Nanobody edits against a Copia-like domain

The target was a retrotransposon Copia-like N-terminal domain-containing protein from Poales, possibly just one domain of it.

Target sequence: MAGSSSSASGIASMLTHPVSEKLAKNNHATWKAQVVATMRGARLEGYLTGKATAPAAELDGKDGDKGVKVVNPAYDDWLASDQQVLSFLLASVSKEVLTQIATKTTAVDAWRTIETMFSSQKRARAVNTRLALSTTHKGI

Starting nanobody, numbered sequentially along the chain: EVQLQASGGGLVQAGGSLRLSCAASRSLSRFGLAGWYRQAPGKQRELVASIYVNNFKIYPDSVKGRFAISRDNAENTVYLQMNSLKPEDTAVYYCNTKRPSGEDFWGQGTQVTVSS

Predicted structure:
Amino acid sequence: MAGSSSSASGIASMLTHPVSEKLAKNNHATWKAQVVATMRGARLEGYLTGKATAPAAELDGKDGDKGVKVVNPAYDDWLASDQQVLSFLLASVSKEVLTQIATKTTAVDAWRTIETMFSSQKRARAVNTRLALSTTHKGI
Amino acid sequence: EVQLQASGGGLVQAGGSLRLSCAASRSLSRFGLAGWYRQAPGKQRELVASIYVNNFKIYPDSVKGRFAISRDNAENTVYLQMNSLKPEDTAVYYCNTKRPSGEDFWGQGTQVTVSS
């Protein structure tokens, strides 16, 4: 139970405590409800939805400079938060799902990939169920 | 833009070890993701190991427990320690880094050959 007693990393501690079950083929709705609740509690839901947009990585320097760019610290803050949400997602999924998101670079991209996977799987299950019902007419 | 230079490949007997290095021309702390890929003749390029800026690491089953990725931020270098090498690990190994935008940067490959 990571983060149950540490005060020095409150929000980070919340994000190191994974969902009750890793995302697998049969538990998407329950998993999603837990992830969304956790992100809302940590005020990080914007990283899932994409509303927490990346600021510019660099800003223009003062007018004395010939096009010199300076580091924008807001970008580093954004990246730290995004990567924290992303690693939470990566740690919360089964190995089969992890292989599909292992190269995603932002939380929103990983999230959208997961949602697409489970939309497609839901459609595939509906088709297979219909086919299974049509083939069970022989009498049970 | 970042330049990546992979090194450390070579010929090694099965069961042996190699350490690959990927030196970056600038800090990787703002890229978010760095990794190693490999491509054997006639096969698609595949992920071997990745490391996020927060030190979260990913390995496929084929190398898990044998390979270890690490990063030295002071030297802007990503390493791949490869132990218990097998002939099936023979490939060209490429290092890569990605921006959050998804833009990829690749190093030149380094050949790893594992003789049986």
């Amino acid at each position: 139970m990571a983060g149950s007693s540490s005060s020095a990393s409150g929000i980070a501690s919340m994000l190191t405590h994974p969902v009750s079950e890793k995302l697998a083929k049969n538990n998407h709705a329950t998993w999603k409800a837990q992830v969304v609740a956790t992100m809302r509690g940590a005020r990080l839901e914007g990283y899932l939805t994409g509303k927490a947009t990346a600021p510019a990585a660099e800003l223009d320097g003062k007018d004395g400079d010939k096009g010199v760019k300076v580091v924008n610290p807001a970008y580093d803050d954004w990246l730290a938060s995004d990567q924290q949400v992303l690693s939470f997602l990566l740690a919360s999924v089964s190995k089969e799902v992890l292989t599909q998101i292992a190269t995603k670079t932002t939380a929103v991209d990983a999230w959208r990939t997961i949602e697409t996977m489970f939309s497609s799987q839901k459609r595939a299950r509906a088709v297979n169920t219909r086919l299974a019902l049509s083939t069970t007419h022989k009498g049970i | 833009e970042v330049q990546l230079q992979a090194s450390g490949g070579g010929l090694v007997q099965a069961g042996g070890s190699l350490r690959l290095s990927c030196a970056a021309s600038r800090s990787l702390s703002r890229f978010g993701l760095a990794g190693w890929y490999r491509q054997a003749p006639g096969k698609q390029r595949e992920l071997v190991a990745s490391i996020y800026v927060n030190n979260f690491k990913i390995y496929p089953d084929s190398v898990k427990g044998r390979f270890a990725i690490s990063r030295d931020n002071a030297e802007n270098t990503v390493y791949l320690q490869m132990n218990s090498l097998k002939p099936e690990d023979t490939a060209v190994y490429y290092c890569n880094t990605k921006r959050p935008s998804g833009e990829d940067f690749w190093g030149q490959g380094t050949q790893v050959t594992v003789s049986s």

All the structures and binding effects that follow were computed, and none was measured.

Trial 1. With arginine in place of the binder's Leu33 and proline in place of its Val53, the complex seemed, by prediction, far more loosely bound. Leu33, in CDR1, had rested against Thr103 and Thr105 in a target loop, while Val53, in CDR2, had touched Gln83 on a target helix. The edited binder could not be placed with confidence, so we had no new contacts to read. Arginine brings a charge that is costly to bury, and proline restricts the backbone, so either might have been responsible. The starting design remained the baseline, the best design so far.

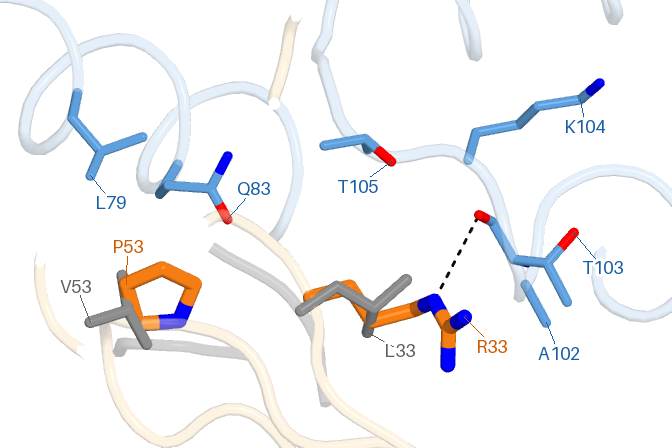
Arginine in place of Leu33 and proline in place of Val53 near target Gln83, Thr103 and Thr105, with old side chains gray, new ones orange and target residues blue. Here and below, any dashes link polar atoms that lie close in one sampled model; the discussion ignores those that don't recur across predictions.

Trial 2. The predicted affinity with threonine in place of the binder's Tyr52 roughly equaled that of the baseline. This CDR2 tyrosine had lain against the target's Gln83, Leu86 and Leu90 and hydrogen bonded to the backbone of Ala102 and Lys104. Threonine only grazed Gln83, Ser87 and Leu90. Elsewhere, the binder's Phe56 lost touch with target Ser87, and its Asp61 stopped packing against target Lys95. The contacts did not explain why so much could go at so little cost, but the tyrosine was apparently less important than it looked. The baseline stood.

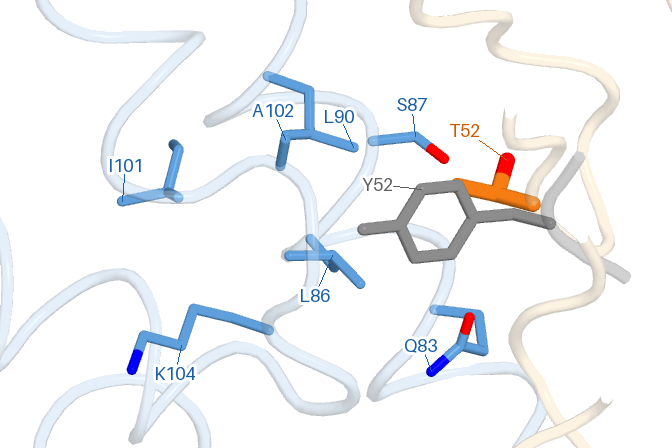
Threonine in place of Tyr52, with target Gln83, Leu86, Ser87, Leu90, Ala102 and Lys104.

Trial 3. The variant with histidine in place of Tyr52 and methionine in place of Phe56, both in CDR2, was predicted to be a weaker binder than the baseline. Histidine preserved the hydrogen bonds to the backbone of target Ala102 and Lys104 and still met Leu90, but it let go of Gln83 and Leu86. Phe56 had covered the target's Ser87, Leu90 and Ala91, whereas methionine reached only Leu90 and Ala91. Since threonine had been tolerated at 52, shrinking that residue was an unlikely explanation by itself. A flexible methionine may have covered the helix less well than a flat ring, though the edits were not separated. Neither was kept.

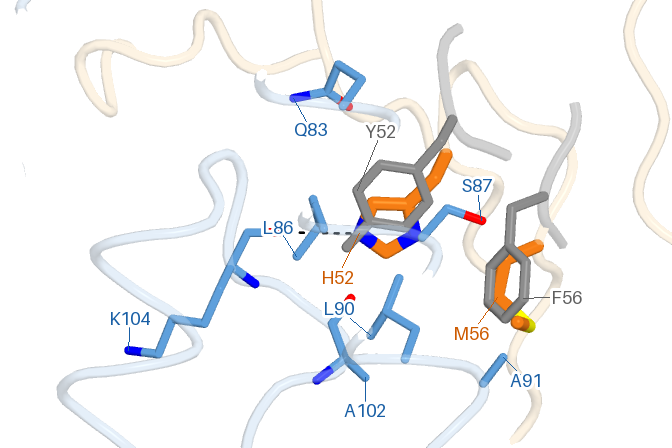
Histidine in place of Tyr52 and methionine in place of Phe56, with target Leu86, Ser87, Leu90, Ala91, Ala102 and Lys104.

Trial 4. The thing to know about tyrosine in place of the binder's Leu33 is that it left the predicted interaction with the target about where it was. Leucine had sat against the target's Thr103 and Thr105, and the larger ring merely brushed those residues and Ala102. Extra bulk thus made no closer fit with this loop, and the looser contact seemed to cost little. Leu33 stayed.

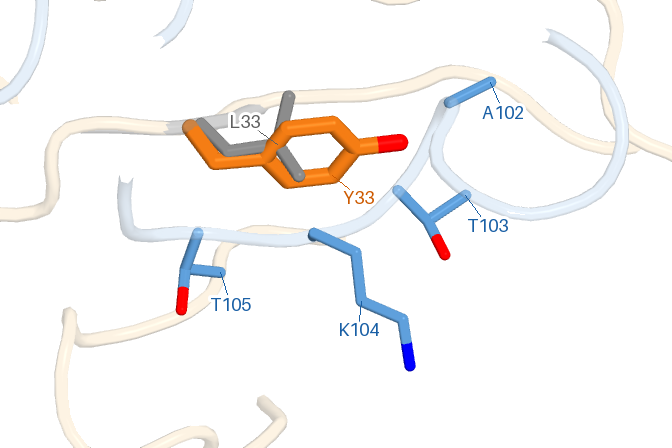
Tyrosine in place of Leu33, beside target Ala102, Thr103 and Thr105.

Trial 5. Following isoleucine in place of the binder's Leu33 and leucine in place of its Lys98, the modelled complex was much less stable. Locally, little changed. Isoleucine met the target's Thr103 and Thr105 as leucine had, and Leu98, in CDR3, lay against Thr105 as lysine had. The losses appeared in CDR2, where Tyr52 gave up its hydrogen bond to the backbone of target Lys104 and Ile58 came away from target Leu90. Perhaps the differently branched isoleucine or the missing charge shifted how the binder sat, but these contacts hardly accounted for so large a drop. Both edits were discarded.

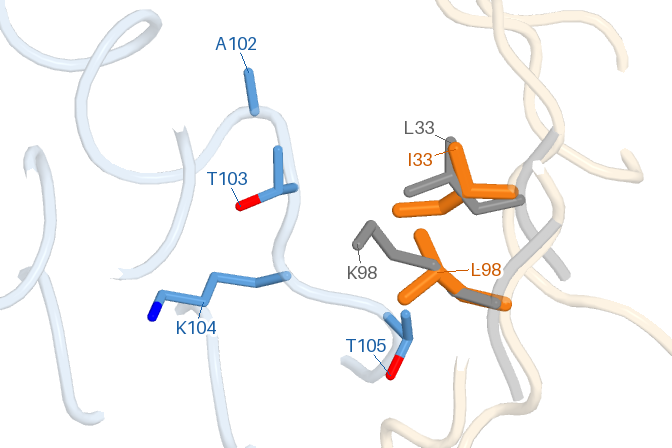
Isoleucine in place of Leu33 and leucine in place of Lys98 near target Thr103 and Thr105, with the old binder laid onto the new pose.

Trial 6. With proline in place of the binder's Tyr52 and threonine in place of its Val53, the predicted complex seemed much more loosely bound. Proline lacked tyrosine's hydrogen bonds to the target loop and only skimmed Gln83, Leu86, Leu90 and Ala102. Thr53 kept valine's contact with Gln83 and added Leu86. The disturbance also spread: the binder's Asn54 and Phe56 lost their hold on target Ser87, and its Arg30 no longer hydrogen bonded to the backbone of target Asn72. Proline may have distorted CDR2, or threonine may have been too polar for its surroundings. The baseline was unchanged.

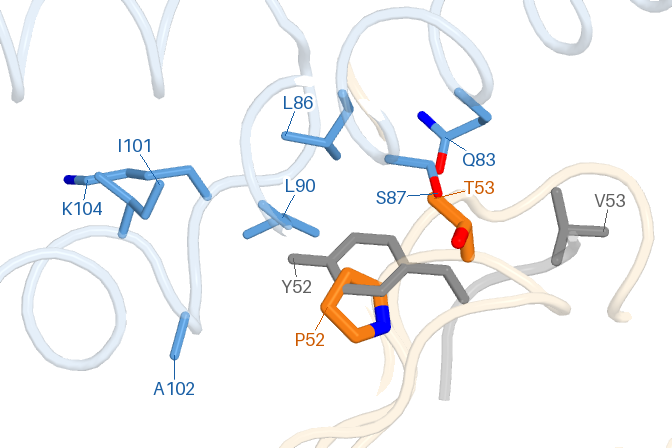
Proline in place of Tyr52 and threonine in place of Val53, with target Gln83, Leu86, Leu90 and Ala102.

Trial 7. The computed affinity with phenylalanine in place of the binder's Tyr52 and serine in place of its Phe56 trailed that of the baseline by a wide margin. Phe52 lay along the target's Gln83, Leu86, Ser87 and Leu90, but had no hydroxyl to offer the loop backbone. Ser56 hydrogen bonded to Ser87 while giving up the old ring's cover of Leu90 and Ala91, and the binder's Arg30 slipped off target Ala57. A small polar side chain was plausibly a poor substitute on that nonpolar patch, although this trial alone could not divide the blame. The pair was dropped.

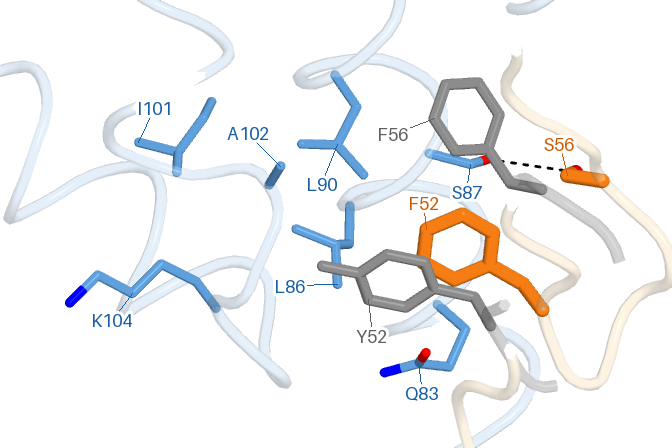
Phenylalanine in place of Tyr52 and serine in place of Phe56, with target Gln83, Leu86, Ser87 and Leu90.

Trial 8. The variant with asparagine in place of the binder's Phe56 and tyrosine in place of its Pro100 was predicted to bind far more weakly than the baseline. Pro100, in CDR3, had leaned on target Trp78, with its backbone hydrogen bonded to Thr105. No reliable binding arrangement emerged for the variant. Asparagine again put a polar group where Phe56 had covered the helix, and tyrosine replaced a compact, rigid residue with a bulky one. Either could have unsettled the complex, and neither went forward.

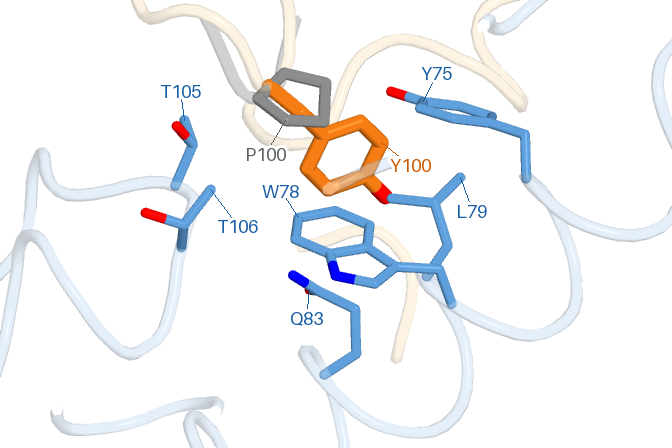
Tyrosine in place of Pro100, with target Tyr75, Trp78, Leu79 and Thr105.

Trial 9. Leucine in place of the binder's Val53 strengthened the predicted interaction with the target. Valine had touched only Gln83, while the longer leucine also reached target Leu79, one helical turn away. Other contacts shifted with it. The binder's Phe56 exchanged target Ser87 for Leu98, its Ile58 left Leu90, and its Arg30 stopped packing against Ala57. The likely benefit was that leucine against leucine sheltered more nonpolar surface from water. Because the edit came alone, we could credit it, and the Leu53 design became the baseline.

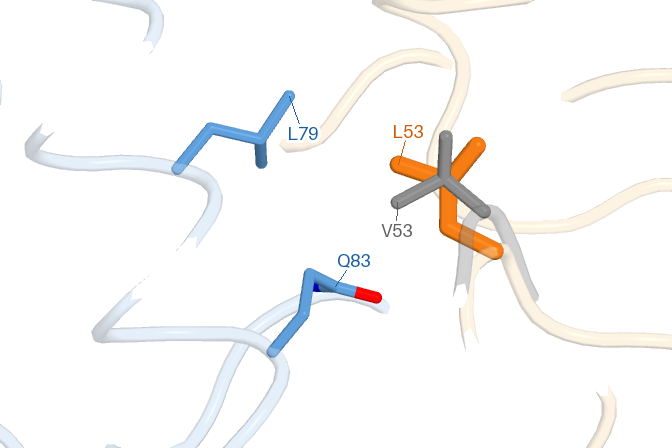
Leucine in place of Val53, with target Leu79 and Gln83.

Trial 10. Following phenylalanine in place of the binder's Tyr52, now by itself, the modelled complex was about as stable as the baseline. The ring still sat on the target's Leu86 and Leu90, while the hydrogen bonds to the backbone of Ala102 and Lys104 disappeared along with the hydroxyl. Such bonds can yield little net benefit, because both partners give up water to form them. In hindsight, this made Ser56 the likelier culprit in trial 7, though the baseline had since changed. The edit was not adopted here.

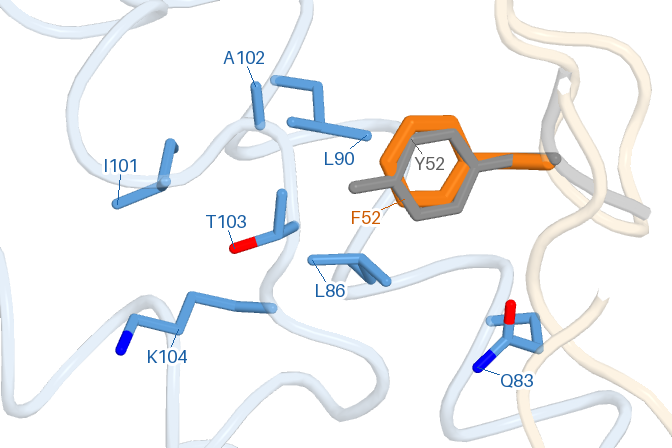
Phenylalanine in place of Tyr52, with target Leu86, Leu90, Ala102 and Lys104.

Trial 11. With methionine in place of the binder's Pro100, the complex seemed just about as tightly bound in the prediction. The backbone hydrogen bond to target Thr105 survived, and the new side chain settled against Leu79 and Thr105. Meanwhile, the binder's Leu33 lost contact with Thr105, and its Phe56 with target Leu98. The gains and losses may simply have cancelled. Proline was evidently not essential here, but it stayed in the baseline.

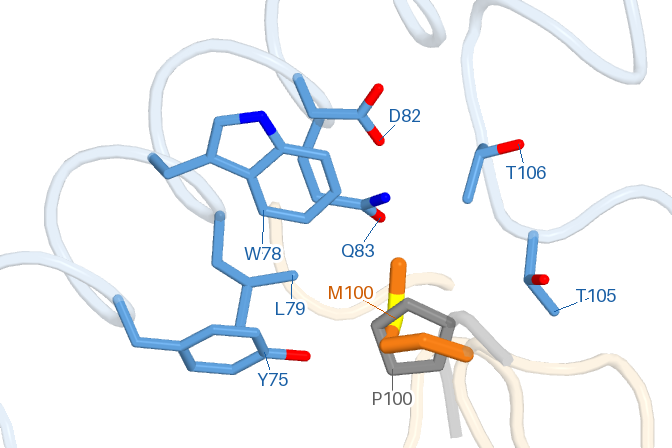
Methionine in place of Pro100, with target Trp78, Leu79 and Thr105.

Trial 12. The predicted affinity with alanine in place of the binder's Gly32 and tyrosine in place of its Arg99 exceeded that of the baseline. Gly32, in CDR1, had scarcely reached target Gln83. Alanine set its methyl group against Thr105, which the binder's Leu33 now left. In CDR3, the backbone of Arg99 had hydrogen bonded to Thr105, whereas Tyr99 only brushed it. Alanine may have filled a small gap and steadied CDR1, or tyrosine may have helped in a way the contacts did not show. We could not tell which, and both entered the new baseline.

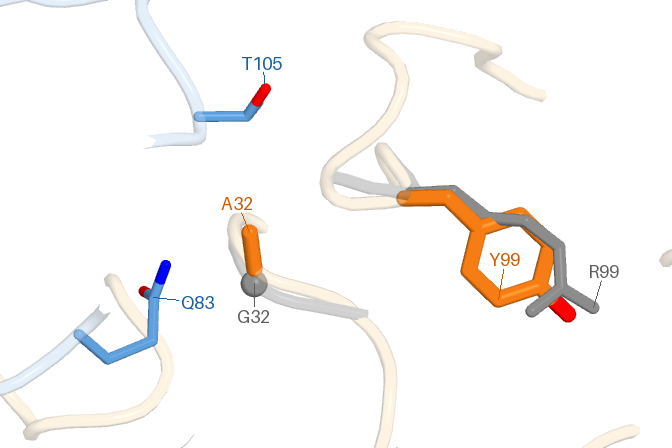
Alanine in place of Gly32 and tyrosine in place of Arg99, with target Gln83 and Thr105.

Trial 13. The variant with glycine in place of the binder's Asn55 was little different from the baseline in predicted binding. Although this position lay in CDR2, between residues that met the target, neither asparagine nor glycine made any lasting contact there. Removing the side chain presumably took nothing from the interface, and the added flexibility brought no evident benefit. Asn55 was retained.

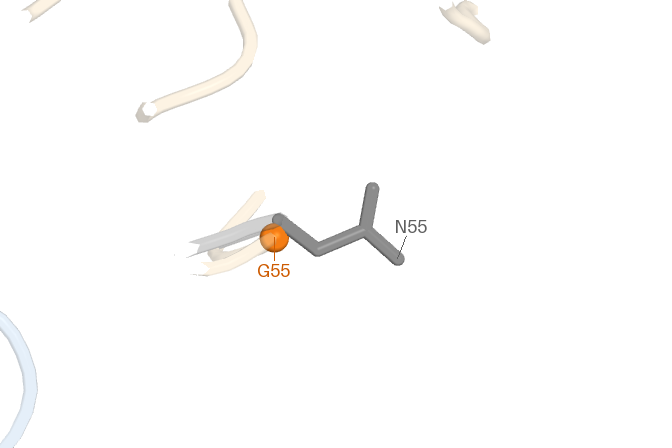
Glycine in place of Asn55, with no target residue near enough to be drawn.

Trial 14. Phenylalanine in place of the binder's Tyr52, together with alanine in place of its Asn54, strengthened the predicted interaction. As before, Phe52 stayed on the target's Leu86 and Leu90 without the hydrogen bonds to the loop. Asn54 had hydrogen bonded to the backbone of target Gln83, and alanine simply nestled against that residue. A methyl group may have suited this spot because it cost less to take out of water than an amide. Phe52 alone had been neutral on an earlier baseline, which pointed toward Ala54, but alanine was never tried without it. Both were carried forward.

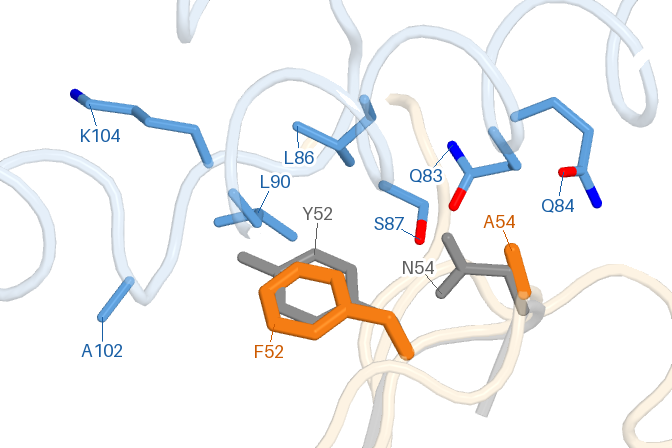
Phenylalanine in place of Tyr52 and alanine in place of Asn54, with target Gln83, Leu86, Leu90, Ala102 and Lys104.

Trial 15. Following leucine in place of both the binder's Phe56 and its Pro100, the modelled complex was far less stable. Phe56 had spanned the target's Leu90, Ala91 and Leu98, but leucine reached only Leu90. Leu100 kept proline's contact with Leu79 and the backbone hydrogen bond to Thr105, and it added Trp78 and Thr106. Those additions did not rescue the design. Methionine had been tolerated at 100, so the shrunken cover at 56 was the more natural suspect, though a poor fit of branched leucine at 100 remained possible. Neither edit was kept.

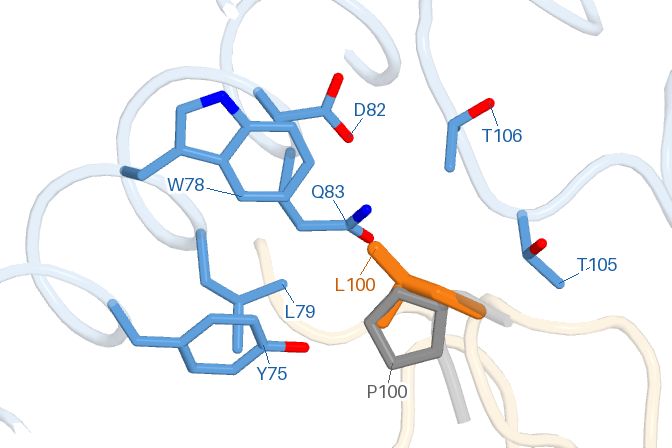
Leucine in place of Pro100, with target Trp78, Leu79, Thr105 and Thr106.

The best design overall was therefore the one from trial 14, which differed from the start by Ala32, Phe52, Leu53, Ala54 and Tyr99. It was predicted to bind far better than the starting nanobody, and its interface was modelled with confidence.

Final sequence: EVQLQASGGGLVQAGGSLRLSCAASRSLSRFALAGWYRQAPGKQRELVASIFLANFKIYPDSVKGRFAISRDNAENTVYLQMNSLKPEDTAVYYCNTKYPSGEDFWGQGTQVTVSS

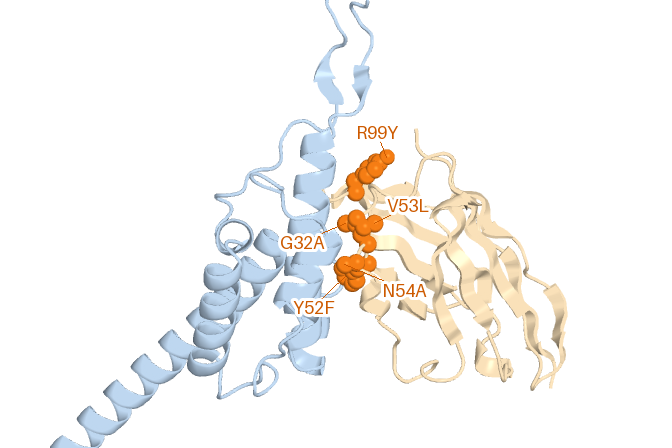
The whole final complex, with the target pale blue, the binder pale orange and the side chains that differ from the start as orange spheres.

So what did this target want from a binder? The predictions favored nonpolar cover of its helical surface, supplied mainly by CDR2. Leucine at binder position 53, reaching target Leu79 and Gln83, was the clearest lesson. Phenylalanine at 56 lay over target Leu90, Ala91 and Leu98, with the binder's Ile58 beside it on Leu98 and Ala102. Every design that replaced Phe56 fared worse, although each carried a second edit. Position 52 was more forgiving, accepting tyrosine, phenylalanine or threonine, and the best design paired phenylalanine there with a small alanine at 54.

At the target loop around Thr103 and Thr105, the favored design used Ala32, Leu33, Lys98 and the backbone of Pro100, with Tyr99 having arrived alongside Ala32. The binder's Arg30 and Asp61 formed salt bridges with target Asp76 and Lys95, respectively, but were never edited, so their worth was untested.

The predictions argued against smaller or polar replacements for Phe56 and, with the same caution about paired edits, against proline at 52 or 53, arginine at 33, and isoleucine at 33 combined with leucine at 98. They gave no reason to preserve every hydrogen bond, since the best design had shed several while covering the target's nonpolar side chains.